Biochemist: This site sets a mixed chemical problem: leucines, isoleucines and aromatic rings need covering, but charges of both signs and polar groups lie among them and need partners. The target is a DUF1617 family protein from Enterococcus, and the sequence may be only one of its domains. The starting binder is a 71-residue minibinder.
Target sequence: MKITLKNYELSAALLFIQEMALKAADSRHRSKFKSSLIEAVKGLQESELELYELYGEKDSEGQLIINEEKTGYEIKAENRHQFYQEMNVLLDEEVVIKSGLYAKNFEKFGQVLANYDGVISGKEADIYDRLMDEFEKQEEKQDVKD
Starting binder sequence: SDIDRNLEYMKSLVELYKALGVESVKEYIEKMEELVEEVEEGEDLEEAAAKFFDFIHVNRKLVEKLEEEEQ

Structural biologist: Structures and outcomes alike are computed: each effect is a model's score for a predicted interface, and no experiment has confirmed any of them. At the start, binder helix 1 meets the target around Y8, S11 and N88, while helix 3 meets it around Y52, F83 and Y84.

Biochemist: Take helix 3 first. What does A48G/I56H do to the starting design?

Structural biologist: Predicted affinity is far lower, so the start remains the best design so far. A48 has no steady target contact, but I56 lies against the target's Y52. In the variant, neither new residue is placed reliably. Histidine's greater polarity may suit that spot less well, though the two substitutions can't be separated.

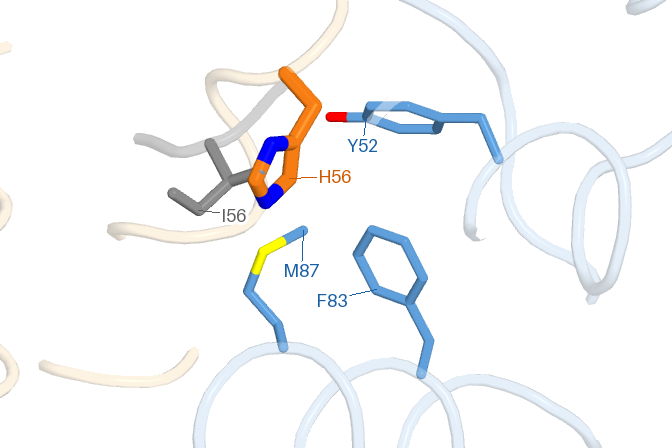
I56H, with the old side chain in gray, the new one in orange and target residues Y52, F83 and M87 in blue. Throughout, dashed lines are the polar contacts of just the one model drawn; the discussion ignores those that don't recur across predictions.

Biochemist: And L13A/R60K, one substitution in helix 1 and one in the loop after helix 3?

Structural biologist: This variant scores below the start, which is kept. L13 covers the target's S11, and A13 only grazes it, probably because alanine is too small. Residue 60 has a marginal contact with the target's Q45 either way. The salt bridge from binder D54 to target R80 also disappears.

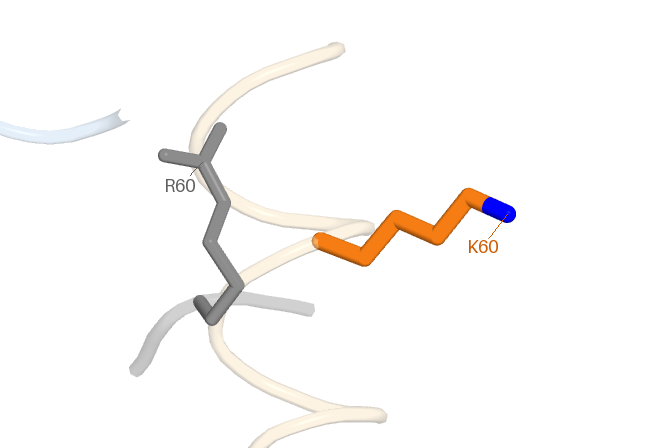
R60K, with no target residue close enough to be drawn.

Biochemist: Next is Y9R/F53G, which changes an aromatic residue in each of the two helices.

Structural biologist: The model makes it less likely to bind than the start, which stays in place. Y9 rests against the target's Y8 and L91 and hydrogen-bonds to E48; F53 covers F83 and Y84. Neither replacement settles into a dependable position. Losing two aromatic surfaces at once is a plausible cause.

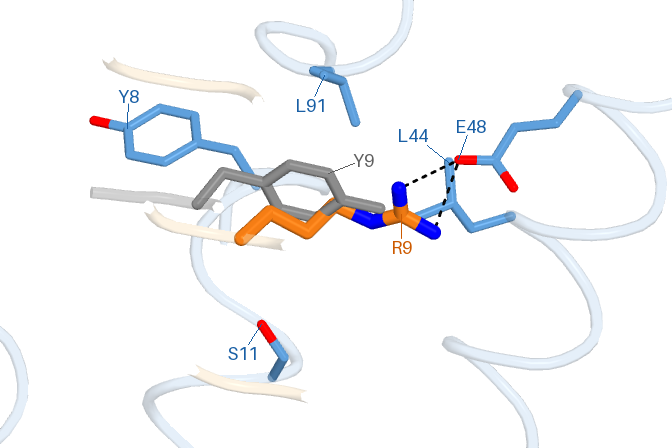
Y9R, with target residues Y8, S11, L44, E48 and L91.

Biochemist: How does K11F/R60Q compare with the start?

Structural biologist: It scores far below, and neither substitution is kept. K11 sits near the target's K123, two like charges, so removing it might have been expected to help. R60 merely brushes Q45. The new side chains have no trustworthy placement, and the contacts don't explain so large a drop.

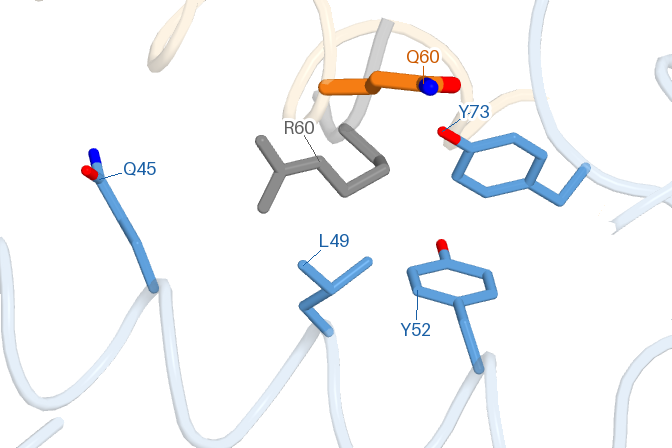
R60Q, with target residues Q45, L49, Y52 and Y73.

Biochemist: Then S12E/A19R, both in helix 1?

Structural biologist: Predicted affinity falls a long way, and the start is still the best design so far. S12 hydrogen-bonds to the target's S11 and nestles against S11 and A12, while A19 only skims L15 and E19. The model can't place either new residue with confidence. Glutamate may be too long and too charged beside such small residues.

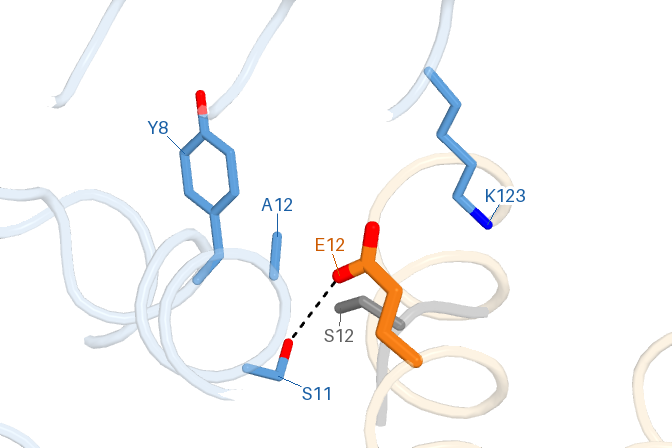
S12E, with target residues Y8, S11, A12 and K123.

Biochemist: What about E15D/R60F?

Structural biologist: By the model, this is less likely to bind than the start, so it is dropped. Yet it appears to gain contacts: D15 forms a salt bridge with the target's K123, where E15 just grazes L15, and F60 lies against L49 and Y73. The contacts leave the lower score unexplained.

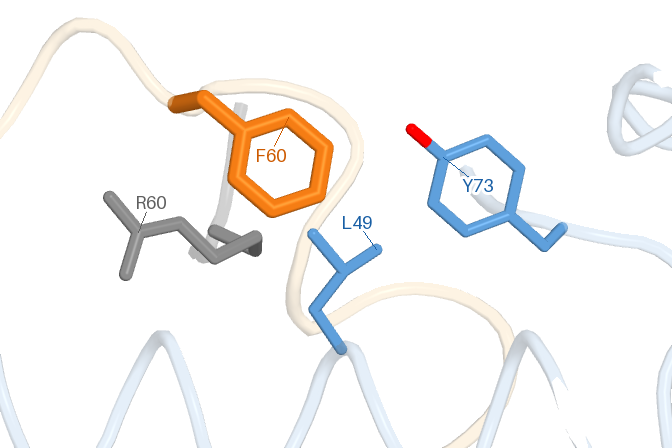
R60F, with target residues L49 and Y73.

Biochemist: D2S/R5D changes two charged residues near the beginning of helix 1.

Structural biologist: It scores lower than the start, which is retained. R5 makes a salt bridge with the target's D92, hydrogen-bonds to N88 and covers Y8 and N88; D2 has only a light contact with N88. Neither new residue is positioned reliably. Aspartate at 5 would bring negative charge towards D92, a likely penalty.

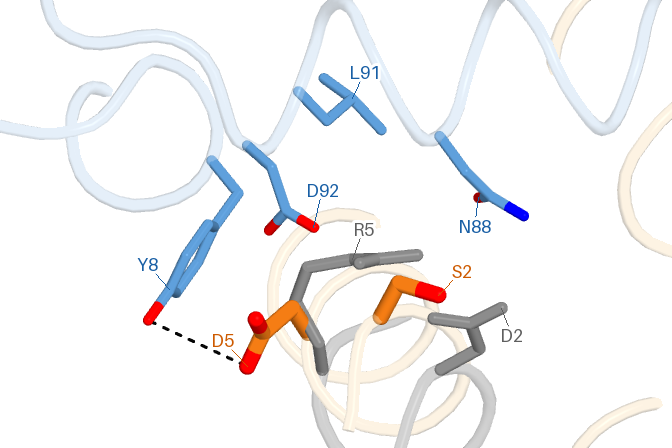
R5D and D2S, with target residues Y8, N88, L91 and D92.

Biochemist: Now A50I/R60S, again on the starting design.

Structural biologist: Predicted affinity is higher, so both substitutions carry forward in a new best design so far. A50 just reaches the target's Y84, whereas I50 covers R80, F83 and Y84; its larger nonpolar side chain probably suits the two rings. S60 still only grazes Q45. The D54 salt bridge with R80 is lost, yet the score rises.

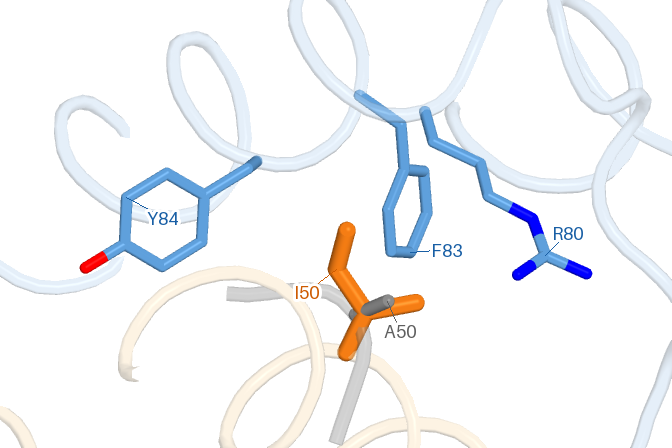
A50I, with target residues R80, F83 and Y84.

Biochemist: On that design, what does S12N/D54Q do?

Structural biologist: It scores above its parent, and both changes are kept. N12 still touches the target's A12 but gives up S12's contacts with S11. Q54 keeps a backbone-to-backbone hydrogen bond with G72, adds another from its own backbone to Y52, and its side chain bonds to the backbone of Y73. A neutral amide may suit that polar backbone better than aspartate's charge.

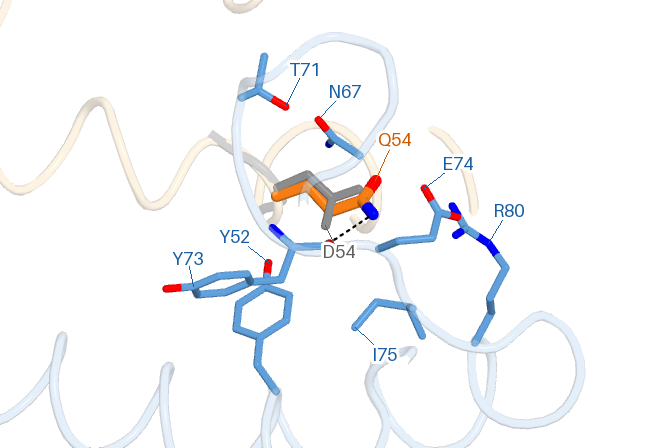
D54Q, with target residues Y52, N67, T71, Y73, E74, I75 and R80.

Biochemist: And E8D/V58K, added to those four substitutions?

Structural biologist: The model rates this variant more likely to bind, so it becomes the best design so far. V58 only skims the target's T71, while K58 lies along I66, G72 and Y73, perhaps because lysine is longer. D8 has a thinner contact with Y8 than E8 had. Elsewhere, binder Y9 gains contact with S11, while F53 loses F83.

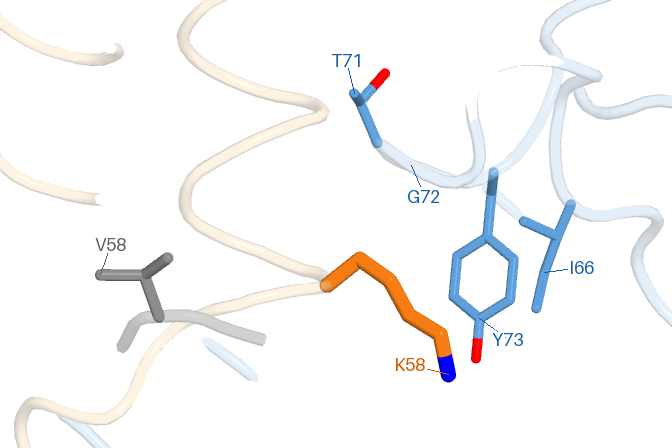
V58K, with target residues I66, T71, G72 and Y73.

Biochemist: What follows from A49F/F55R in helix 3?

Structural biologist: A far lower score, so the parent stands. F49 keeps A49's contact with the target's Y84 and adds L91, but R55 only grazes T71, which F55 covers. In helix 1, R5 loses its packing against N88 and L91, and D2 its hydrogen bond to N88. The bulk of phenylalanine may crowd the interface.

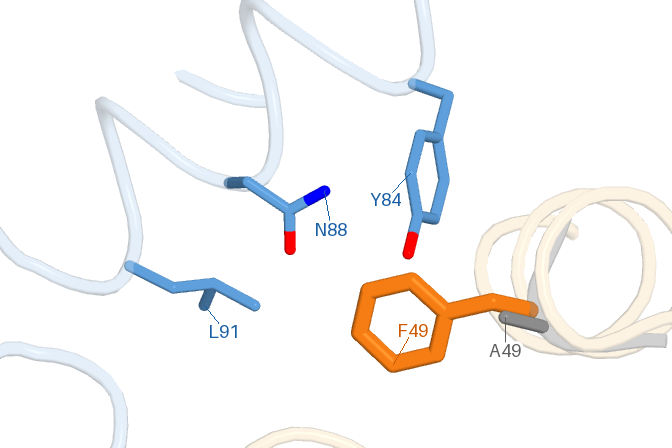
A49F, with target residues Y84, N88 and L91.

Biochemist: Y9H/E69Q returns to position 9.

Structural biologist: Predicted affinity is lower, and neither substitution is adopted. H9 still rests against the target's Y8 and L91 but loses S11, including a hydrogen bond from the binder's backbone. Q69 gains a hydrogen bond to Q18. Histidine's smaller ring may simply cover less. H57 also loses its hydrogen bond to E48.

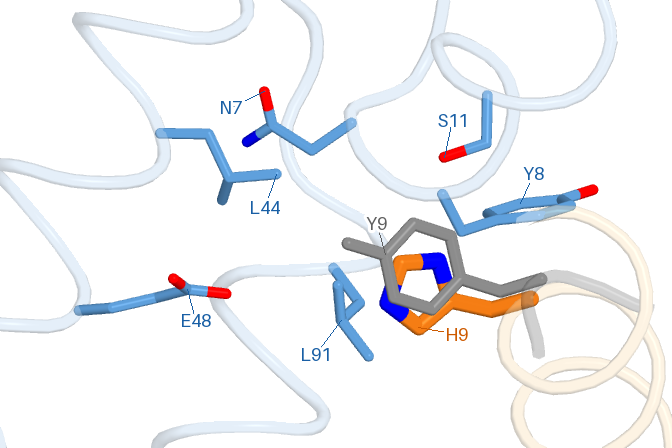
Y9H, with target residues N7, Y8, S11, L44, E48 and L91.

Biochemist: How does E47V/F53T fare?

Structural biologist: It scores far below the best design so far, which is unchanged. E47 forms a salt bridge with the target's R80, and F53 fills space beside Y84, M87 and L91. Neither replacement has a reliable pose. Valine can't pair with R80's charge, and threonine is much smaller than phenylalanine; either could contribute.

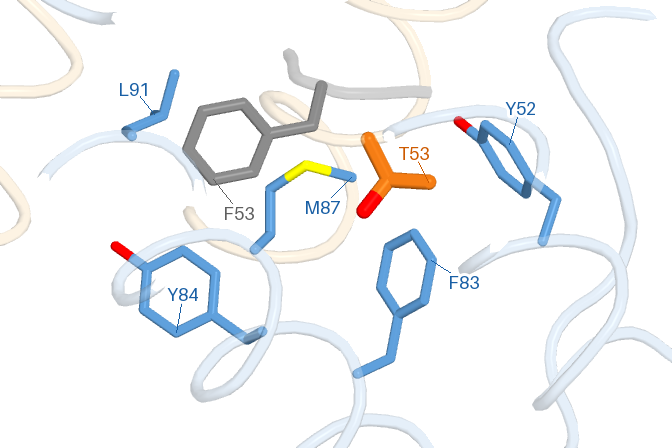
F53T, with target residues Y52, F83, Y84, M87 and L91.

Biochemist: Then E46Q/A49T?

Structural biologist: The model makes binding less likely, so both are left out. Q46 keeps the hydrogen bond to the target's H81 and the contact with Y84, but no longer lies against H81. T49 touches Y84 much as A49 does. Further away, R5 loses its salt bridge with D92, which may matter more than either local change.

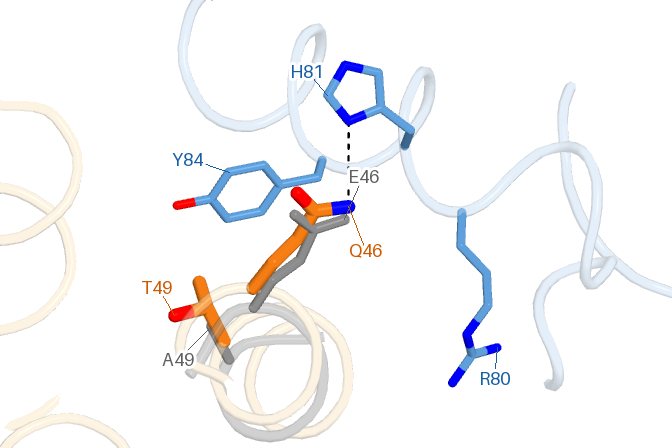
E46Q and A49T, with target residues R80, H81 and Y84.

Biochemist: Position 46 changes again in E46V/S60Y.

Structural biologist: This one also scores lower, and its parent is kept. V46 retains Y84 but loses both the hydrogen bond to H81 and the packing against it; a valine side chain can't hydrogen-bond. Y60 does gain a hydrogen bond from its side chain to the backbone of target T71. Meanwhile, binder Y9 loses its contacts with S11.

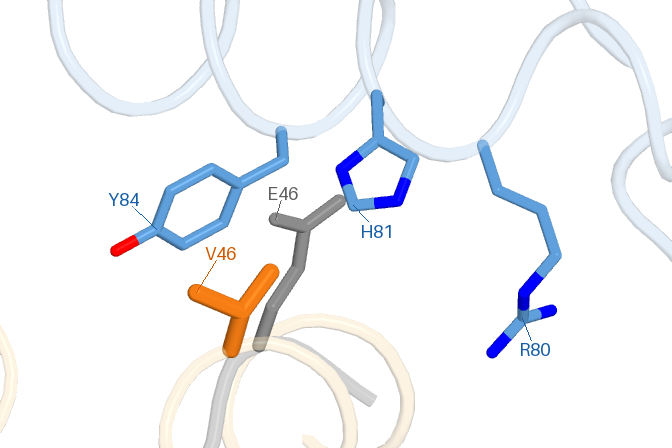
E46V, with target residues R80, H81 and Y84.

Biochemist: R5Y/Q54H touches both helices.

Structural biologist: Predicted affinity drops sharply, so the best design so far holds. Y5 hydrogen-bonds to the target's D92 but, being neutral, can't keep the salt bridge. H54 keeps its side-chain bond to the backbone of Y73 and gains one to N67, yet shifts from Y52 and I75 towards T71 and G72.

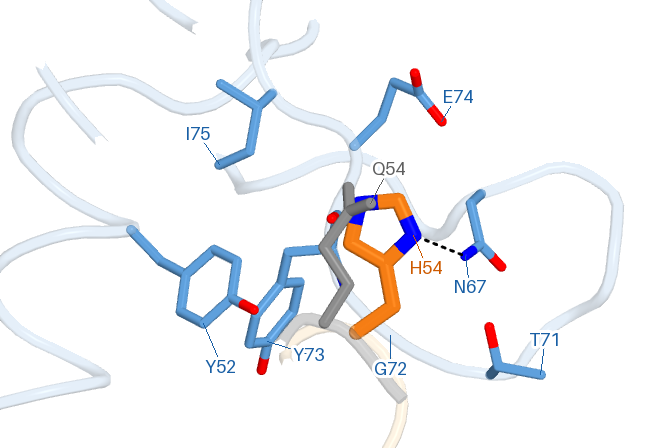
Q54H, with target residues Y52, N67, T71, G72, Y73, E74 and I75.

Biochemist: And L13Q/E46I?

Structural biologist: Less likely to bind, by the model, and not carried forward. Q13 trades L13's packing against the target's S11 for a hydrogen bond. I46 keeps Y84 but loses every contact with H81, as expected for the hydrogen bond once the side chain is nonpolar. Binder Y9 and N12 also let go of S11.

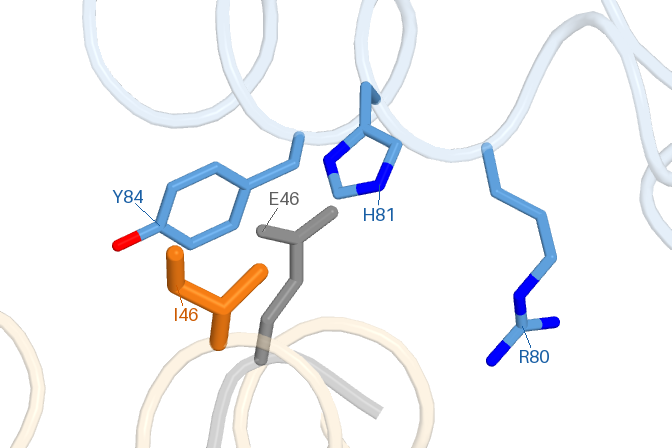
E46I, with target residues R80, H81 and Y84.

Biochemist: What does N6M/Q54L change?

Structural biologist: The score is far lower, and the parent stays. M6 still covers the target's Y84 but loses N6's hydrogen bonds to Y84 and N88. L54 gathers nonpolar contacts with Y52, Y73, I75 and F83, but its side chain can't replace glutamine's hydrogen bond to the backbone of Y73. Lost polar contacts are the likelier cause.

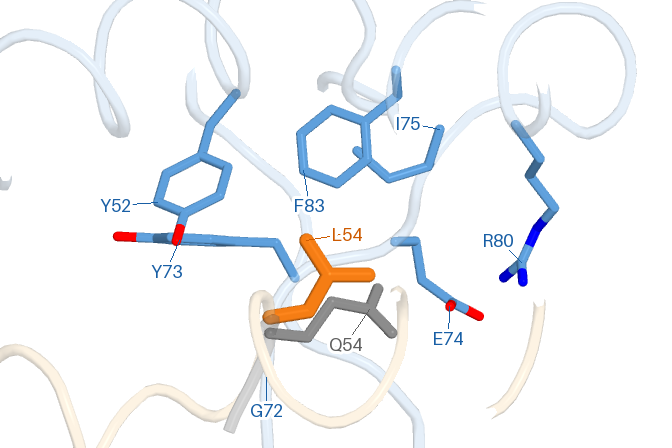
Q54L, with target residues Y52, G72, Y73, E74, I75, R80 and F83.

Biochemist: Finally, Q54F/K58Y?

Structural biologist: It too scores far below the best design so far, and neither change is kept. F54 lies against the target's Y52, G72 and Y73 but loses I75 and the side-chain hydrogen bond to the Y73 backbone, which phenylalanine can't make. Y58 holds only I66 of K58's three contacts. Nearby, H57 loses E48, and N59 its bond to the T71 backbone.

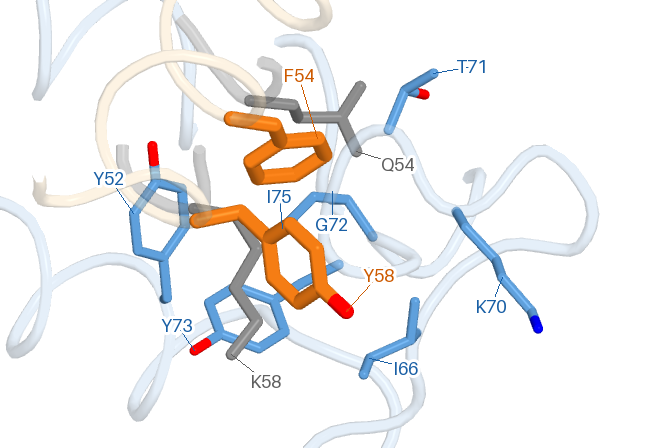
Q54F and K58Y, with target residues Y52, I66, K70, T71, G72, Y73 and I75.

Biochemist: So which design is best overall?

Structural biologist: The one completed by E8D/V58K, which also carries A50I, R60S, S12N and D54Q. By the model, it is far more likely to bind than the start.
Final binder sequence: SDIDRNLDYMKNLVELYKALGVESVKEYIEKMEELVEEVEEGEDLEEAAIKFFQFIHKNSKLVEKLEEEEQ

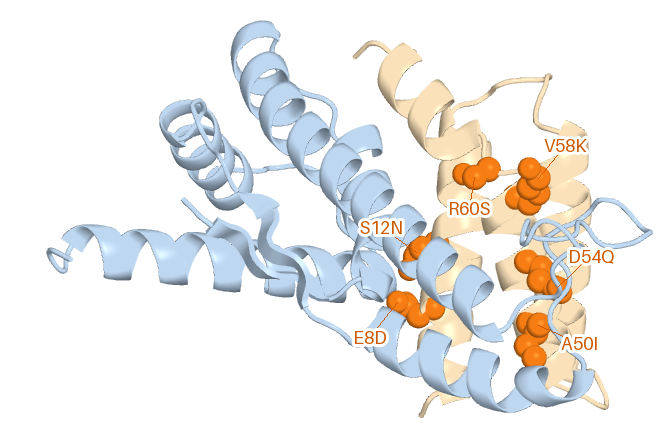
The whole final complex, with the target in pale blue, the binder in pale orange and the side chains that differ from the start as orange spheres.

Biochemist: What, then, does this target want from a binder?

Structural biologist: The predictions favor two cooperating helices. In helix 1, they favor arginine at 5, facing D92 and N88, and tyrosine at 9, against Y8, S11 and L91. Leucine suits 13, where both smaller and more polar replacements score lower. Position 12 appears to want something small and neutral: asparagine sits in a better variant, glutamate in a much worse one.

In helix 3, they favor glutamate at 46 and 47, near H81 and R80, alanine at 49, isoleucine at 50 and phenylalanine at 53, around F83, Y84 and L91. Glutamine at 54 combines packing against Y52 and I75 with a side-chain hydrogen bond to the Y73 backbone; histidine, leucine and phenylalanine each lose part of that. Lysine at 58 reaches along I66, G72 and Y73.

Best avoided are negative charge at 5, extra bulk at 49, and trading a polar contact for grease at 46 or 54. Added contacts alone don't guarantee a better score, as E15D/R60F shows. Every variant pairs two substitutions, so these remain leanings, firmest where several replacements at one position all score lower.